Design review of a minibinder against a HEAT repeat protein from Aestuariispira insulae

The starting design was a 75-residue minibinder that sat with its second and third helices against the target, a HEAT repeat protein from Aestuariispira insulae. All structures and outcomes here were computed, and none was tested experimentally.

Target sequence: MWPDGYCKPVPPVLDDANRVSMKAAALHFDQIFAGDDVASICEAILQAAGLMKDWEWVFVRVQSMLERPDPGIRIGAMKGLGHLVRENEKLDLDAAEEMVGMWLESEDLALREQCEQVKGYILEARLHHRKLGF

Starting binder sequence: HFAEMSEEEMLKEIERLMKTKPPPTLIVIFMNMIKKLERALEEIDPGDKETRKKIRRIIKILMKLIKQLEKELEQ

Co-folded model of the target and the binder:
């Protein structure tokens, strides 16, 4: 007899989100990225890093936001890259490390500190991949 | 914080969002809610069957609403 709390393993529901939902999410995020609201852009970057199946889609937007003049947006974009590193096993870690490297010597101390944190996340991800044999 | 609401509070919040947000925004919000609820299921005591049932019912509702919104956007 199964215990009263029986729960079949349930695949993550969002892995099955279809093309229409991904297109709608992309539209939502790109409207925010086109604007100038720093808080909204930073939140959207983090949400996209967790929701978008296509890591390359997010990666391109992170790169674009790092080129924005606002230092808060740049820091938010680097935080988004860190989130993508931690949440997406398919992310090209060499590409991520190259992007971090482009900003490690920024004049902005806060951005440099965020770069160092993401560099640490990349190291953790590389070590995790080696333990799993990938 | 959403995941700690009662079922009634969750349903009221979902209804409010449906009245105030456009379909692409709703899809993102509901996907985030589902993600948070799935993480909450991983942390909840497997023996707390009532809480887990409530969360699964809400996830089902959110998925139905996402499907409805997808059809609306295909117009």
């Amino acid at each position: 007899m199964w215990p009263d709390g029986y729960c079949k393993p349930v695949p993550p529901v969002l892995d099955d989100a279809n093309r229409v939902s991904m297109k709608a999410a992309a539209l939502h995020f790109d409207q925010i990225f086109a604007g100038d609201d720093v808080a909204s852009i930073c939140e959207a970057i983090l949400q996209a890093a967790g929701l978008m199946k296509d890591w390359e889609w997010v990666f391109v937007r992170v790169q674009s936001m790092l080129e924005r003049p606002d230092p808060g947006i740049r820091i938010g974009a680097m935080k988004g890259l860190g989130h993508l590193v931690r949440e997406n096993e398919k992310l090209d870690l060499d590409a991520a490390e190259e992007m971090v490297g482009m900003w490690l010597e920024s004049e902005d101390l806060a951005l440099r500190e965020q770069c160092e944190q993401v560099k640490g996340y990349i190291l953790e991800a590389r070590l995790h991949h080696r333990k799993l044999g990938f | 914080h959403f995941a700690e609401m009662s079922e009634e509070e969750m349903l009221k919040e979902i209804e409010r969002l449906m009245k105030t947000k456009p379909p692409p925004t709703l899809i993102v919000i509901f996907m985030n809610m589902i993600k948070k609820l799935e993480r909450a299921l991983e942390e909840i005591d497997p023996g707390d069957k009532e809480t887990r049932k409530k969360i699964r019912r809400i996830i089902k509702i959110l998925m139905k609403l996402i499907k409805q919104l997808e059809k609306e956007l295909e117009q």

On binder helix 2, P24 and I27 rested on target A24 and S21, T25 hydrogen-bonded to target H28, and V28 lay against target A25, H28 and F29. Binder M31, N32, I34 and E38 covered a hydrophobic patch formed by target V13, L14, M22 and L51, while K35 and R39 made salt bridges with target E87. From helix 3, M63 met target V13, E70 hydrogen-bonded to target N18 and S21, and E74 touched target V20. Each mutant was made from the template, meaning the best binder up to that point.

R56S had a neutral predicted effect, and the template stayed as it was. Neither arginine nor serine at this helix 3 position made lasting contact with the target, which probably explains the indifference.

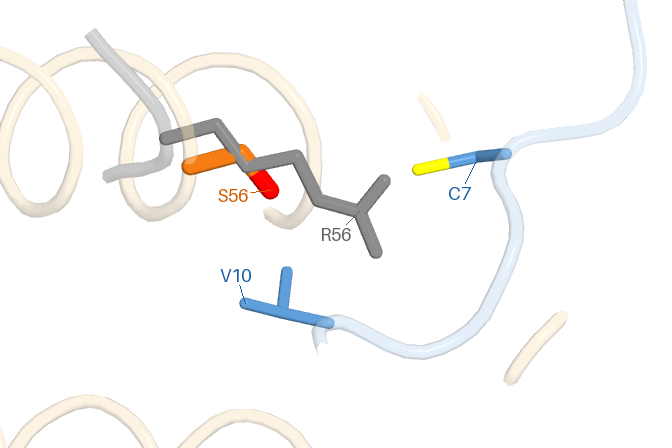
R56S near target C7 and V10, with the old side chain gray, the new one orange and target residues blue. Each close-up shows one of several predicted models, with close polar atoms joined by dashes; some don't hold up in repeat predictions, and the text doesn't count them.

For I27T+E38T+E70H, the predicted effect was strongly negative. The mutant could not be placed reliably on the target. The original residues had packed against target S21, V13 and V20, with E70 adding hydrogen bonds, so both nonpolar and polar contacts may have suffered. No single edit could be blamed.

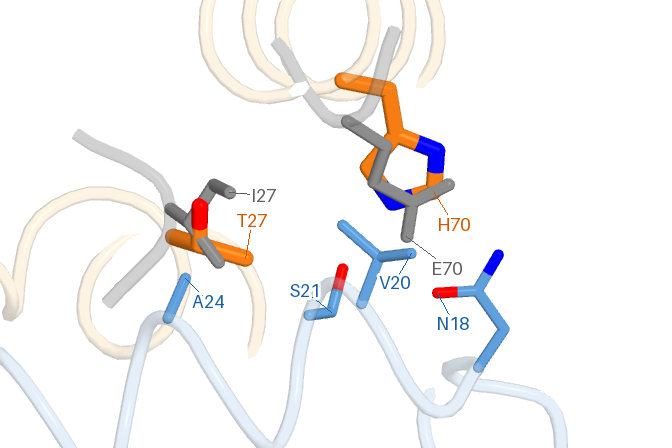
E70H and I27T overlaid on the template's pose, with target N18, V20, S21 and A24.

L37F had a positive predicted effect and entered the template. Neither side chain at this helix 2 position steadily engaged the target, so direct contact did not explain the gain. The larger ring may have altered packing within the binder.

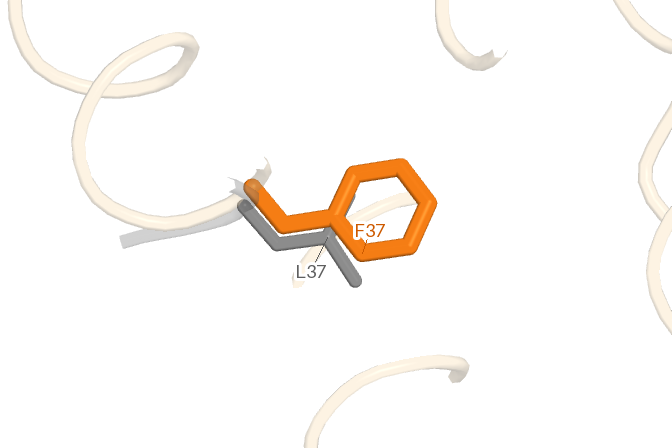
L37F, with no target residue close enough to draw.

The predicted effect of P24L was strongly negative. Proline had lain against target A24, and with leucine no dependable pose emerged. A compact, rigid residue may suit the beginning of helix 2 better than a longer one.

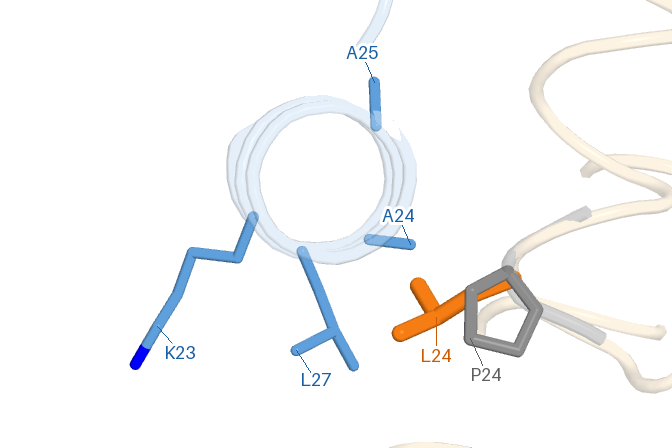
P24L overlaid on the template's pose, with target K23, A24, A25 and L27.

I27V produced a large negative predicted effect. Isoleucine had touched target S21, whereas valine met target A24 and the binder shifted. Binder P24 moved from target A24 to H28, M31 left target L14, and E70 lost its hydrogen bond to target N18. In this template, a slightly shorter side chain apparently sufficed to reseat the interface.

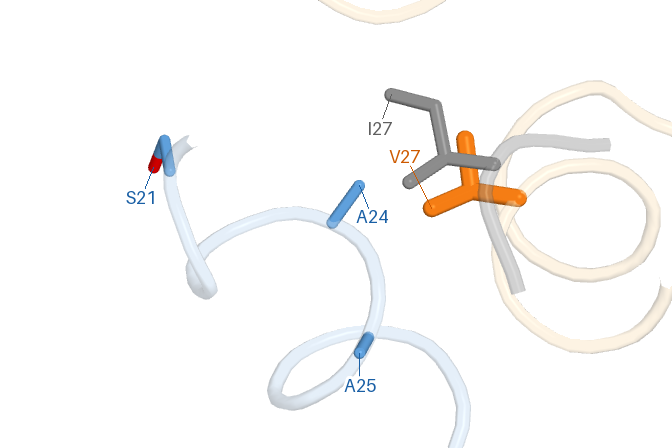
I27V beside target S21, A24 and A25.

With P24Q+E38Y+R39K, the predicted effect was strongly negative. Glutamine kept contact with target A24 and reached L27, while tyrosine lay on target P11 and P12 where glutamate had met P12 and V13. Lysine did not retain the salt bridge to target E87, and binder M31 lost target L14. The new contacts seemingly failed to offset the losses, though the edits were not separated.

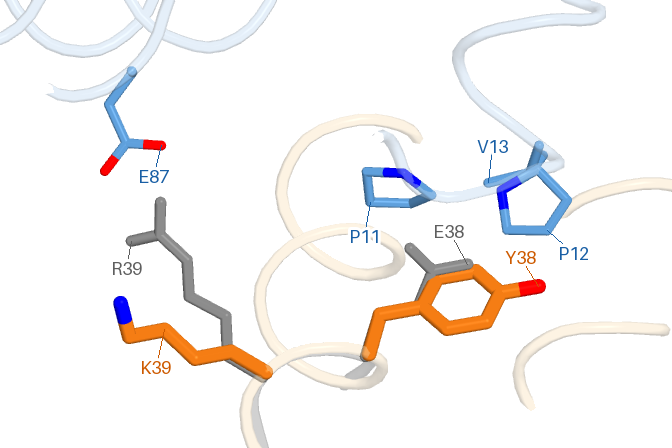
E38Y and R39K with target P11, P12, V13 and E87.

I27M+M31P+E38Y also had a large negative predicted effect, leaving no trustworthy pose. Binder M31 had nestled among target L14, M22 and L51, with I27 and E38 making contacts on either side. Proline within a helix breaks backbone hydrogen bonding, which makes M31P a plausible but unproven cause.

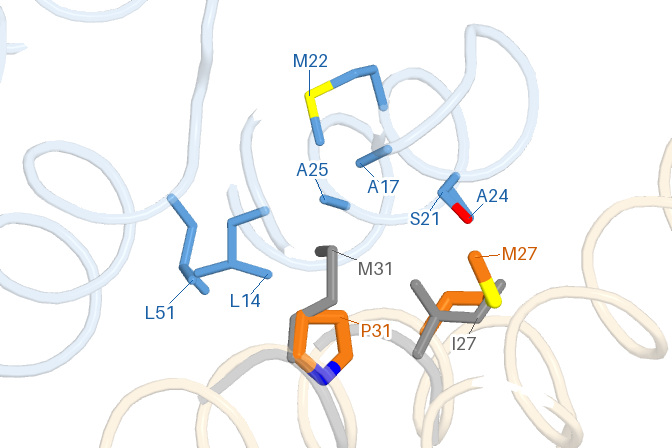
M31P and I27M overlaid on the template's pose, with target residues including L14, S21, M22 and L51.

For L62A the predicted effect was positive, and the edit joined L37F in the template. This helix 3 position had no persistent target contact before or after, so the contacts left the improvement unexplained.

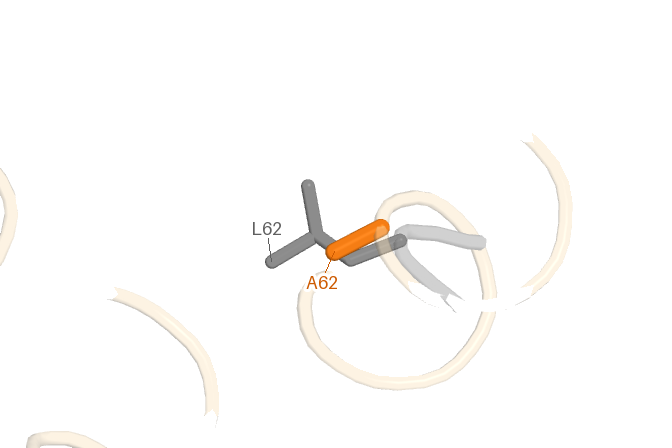
L62A, with no target residue within drawing range.

K21F+M31Q+N32F was strongly negative in its predicted effect, and the binder's placement became uncertain. Binder K21 had been in a loop without steady target contact, while M31 and N32 both met target L51. A polar glutamine on the hydrophobic patch or a bulky ring beside it could have been responsible.

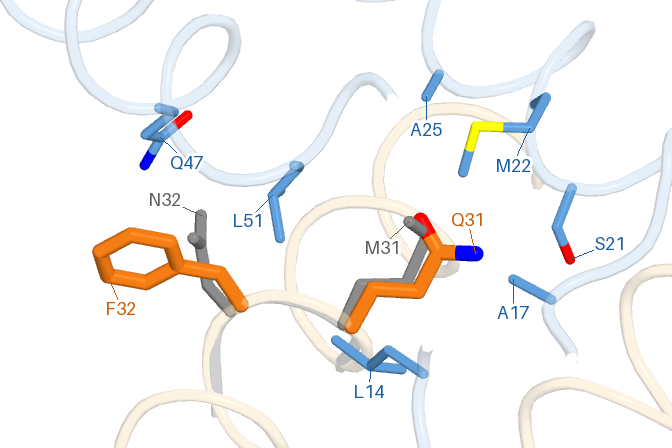
M31Q and N32F overlaid on the template's pose, with target residues including L14, M22, Q47 and L51.

E70P had a strongly negative predicted effect. Glutamate had hydrogen-bonded to target N18 and S21 and leaned on V20, but the mutant found no convincing pose. Proline's side chain cannot form those bonds, and it may also have distorted helix 3.

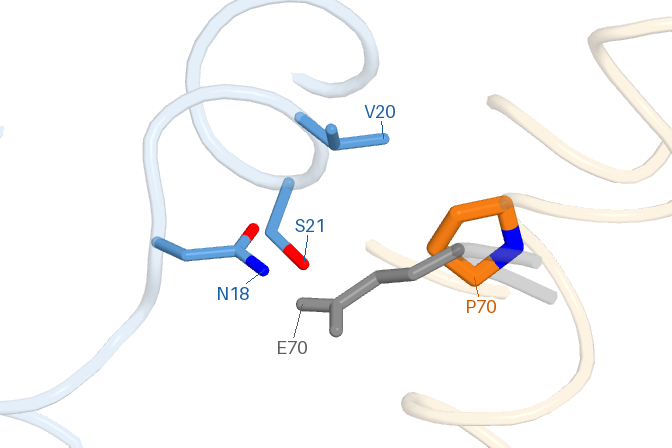
E70P overlaid on the template's pose, with target N18, V20 and S21.

The predicted effect of R39E+I66A+E70L was likewise strongly negative, with no reliable placement. R39E put an acid where arginine had paired with target E87, E70L removed a hydrogen-bonding group, and I66A shortened a residue that only grazed target S21. Charge repulsion and lost polar contacts were both plausible causes.

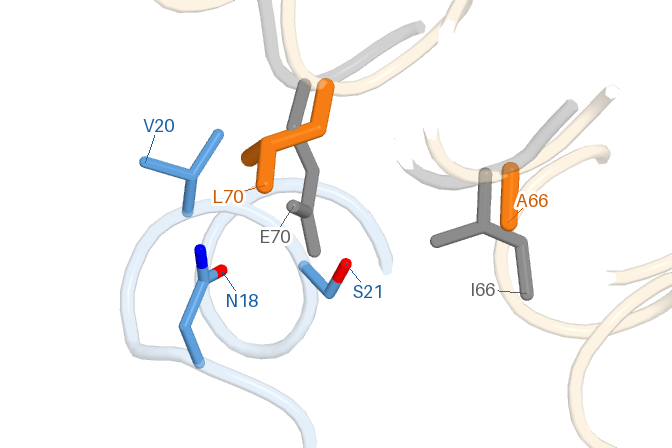
E70L and I66A overlaid on the template's pose, with target N18, V20 and S21.

M31Y gave a large negative predicted effect. Tyrosine kept target L14 and L51, gave up M22, and reached S21 and N18, hydrogen-bonding to the latter. The binder shifted, however, and its I34 came off target V13. The ring was probably too bulky for the original seating.

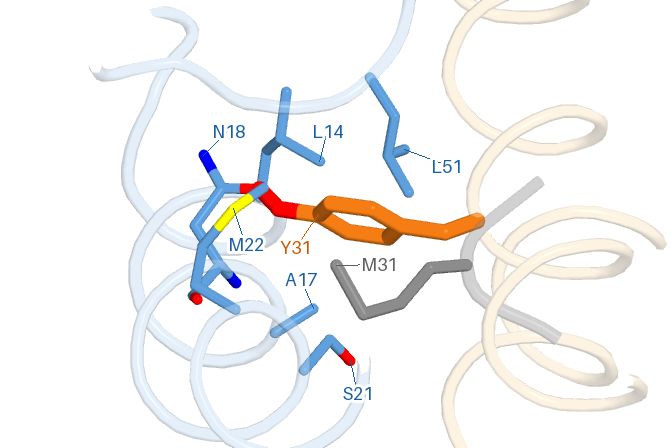
M31Y among target L14, A17, N18, S21, M22 and L51.

For I27V+M31L+N32L, the predicted effect was positive, and all three edits passed into the template. Valine touched target S21 and A24, as isoleucine by then did. Binder L31 met target V13 and L51 instead of L14, M22 and L51, and L32 kept target L51 while adding Q47. The gain came although binder R39 lost its salt bridge and K35 stopped packing against target G50. The leucines may have suited the nonpolar surface around target L51, but neither was tested alone. I27V had been harmful by itself in an earlier template, so its effect probably depended on context.

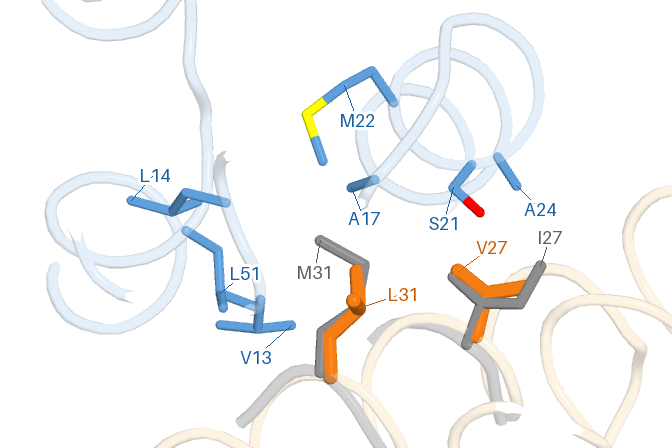
M31L and I27V with target residues including V13, S21, A24 and L51.

L26A had a negative predicted effect. Neither residue held a steady contact with the target, yet the pose moved. The contacts offered no direct explanation, though leucine may have supported helix 2 from within the binder.

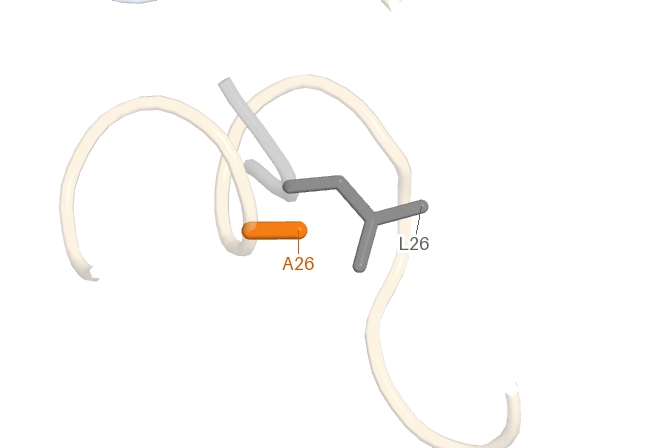
L26A, with no target residue near enough to show.

With F2L+L31M+E70N, the predicted effect was negative. Binder position 2, in a loop, remained without steady target contact. The restored methionine kept target L51 but traded V13 for V10 and M22. Asparagine retained target V20 and the hydrogen bond to S21, and bonded to the backbone of target A17 in place of N18. Either interface edit could have carried the cost.

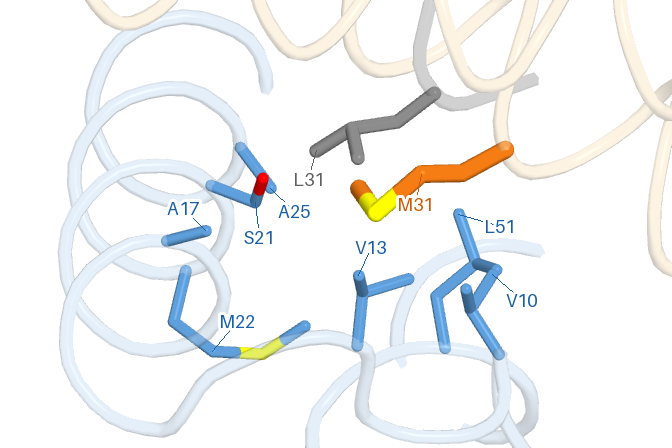
L31M with target residues including V10, V13, M22 and L51.

L32V+I34G+E74L had a strongly negative predicted effect and yielded no credible pose. Binder L32 had covered target Q47 and L51, I34 target V13, and E74 target V20. Smaller residues on helix 2 probably reduced packing, and glycine may also have loosened the helix.

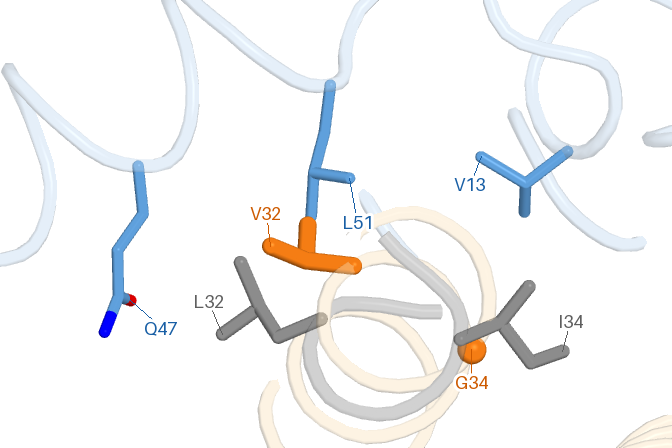
L32V and I34G overlaid on the template's pose, with target V13, Q47 and L51.

For I34V, the predicted effect was large and negative. Valine did not maintain isoleucine's contact with target V13, the pose shifted, and binder P24 lost target A24. The extra reach of isoleucine appeared to help seat the whole helix.

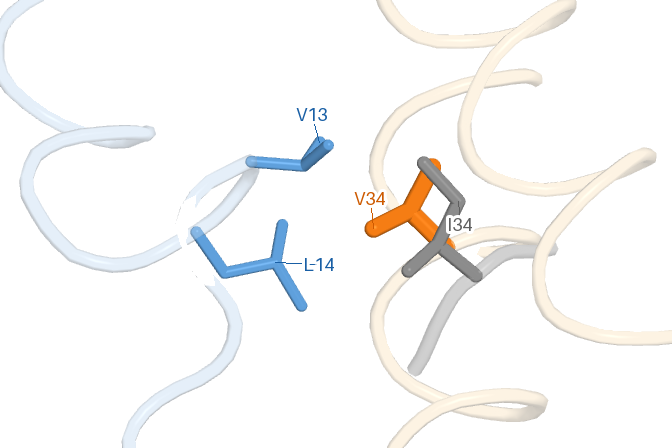
I34V beside target V13 and L14.

The best design overall carried I27V+M31L+N32L+L37F+L62A. Relative to the start, the predicted effect was strongly positive, and the interface was modelled with confidence.

Final binder sequence: HFAEMSEEEMLKEIERLMKTKPPPTLVVIFLLMIKKFERALEEIDPGDKETRKKIRRIIKIAMKLIKQLEKELEQ

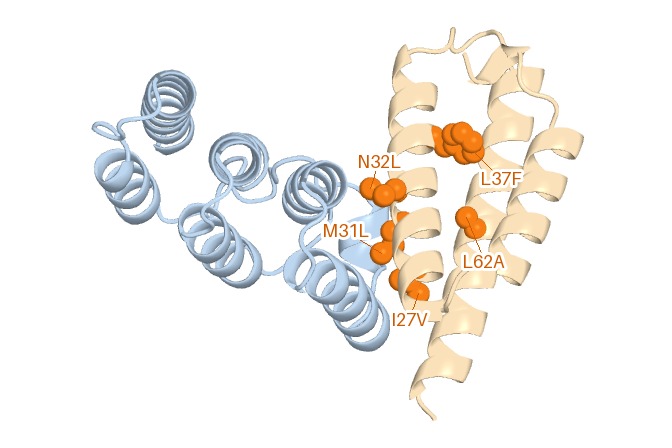
The whole final complex, with the target pale blue, the binder pale orange and side chains that differ from the start as orange spheres.

The predictions favored a largely nonpolar face on binder helix 2: compact P24 on target A24, V27 on target S21 and A24, V28 against target A25, H28 and F29, leucines at 31 and 32 around target L51, and isoleucine at 34 reaching target V13. Valine at 27 was favored only alongside those leucines. Polar contacts framed this face, with binder T25 bonding to target H28, K35 to target E87 and the G50 backbone, and E70 to target N18 and S21, while E74 rested on target V20. Binder T25, V28 and K35 were never edited, so their importance was inferred from contacts alone, and the best design did without the R39 salt bridge.

Away from the interface, the predictions favored F37, A62 and the original L26 in the binder. They disfavored leucine at 24, tyrosine at 31, shortening I34 and introducing proline into the contacting helices, and every mutant that replaced E70 fared worse than its template.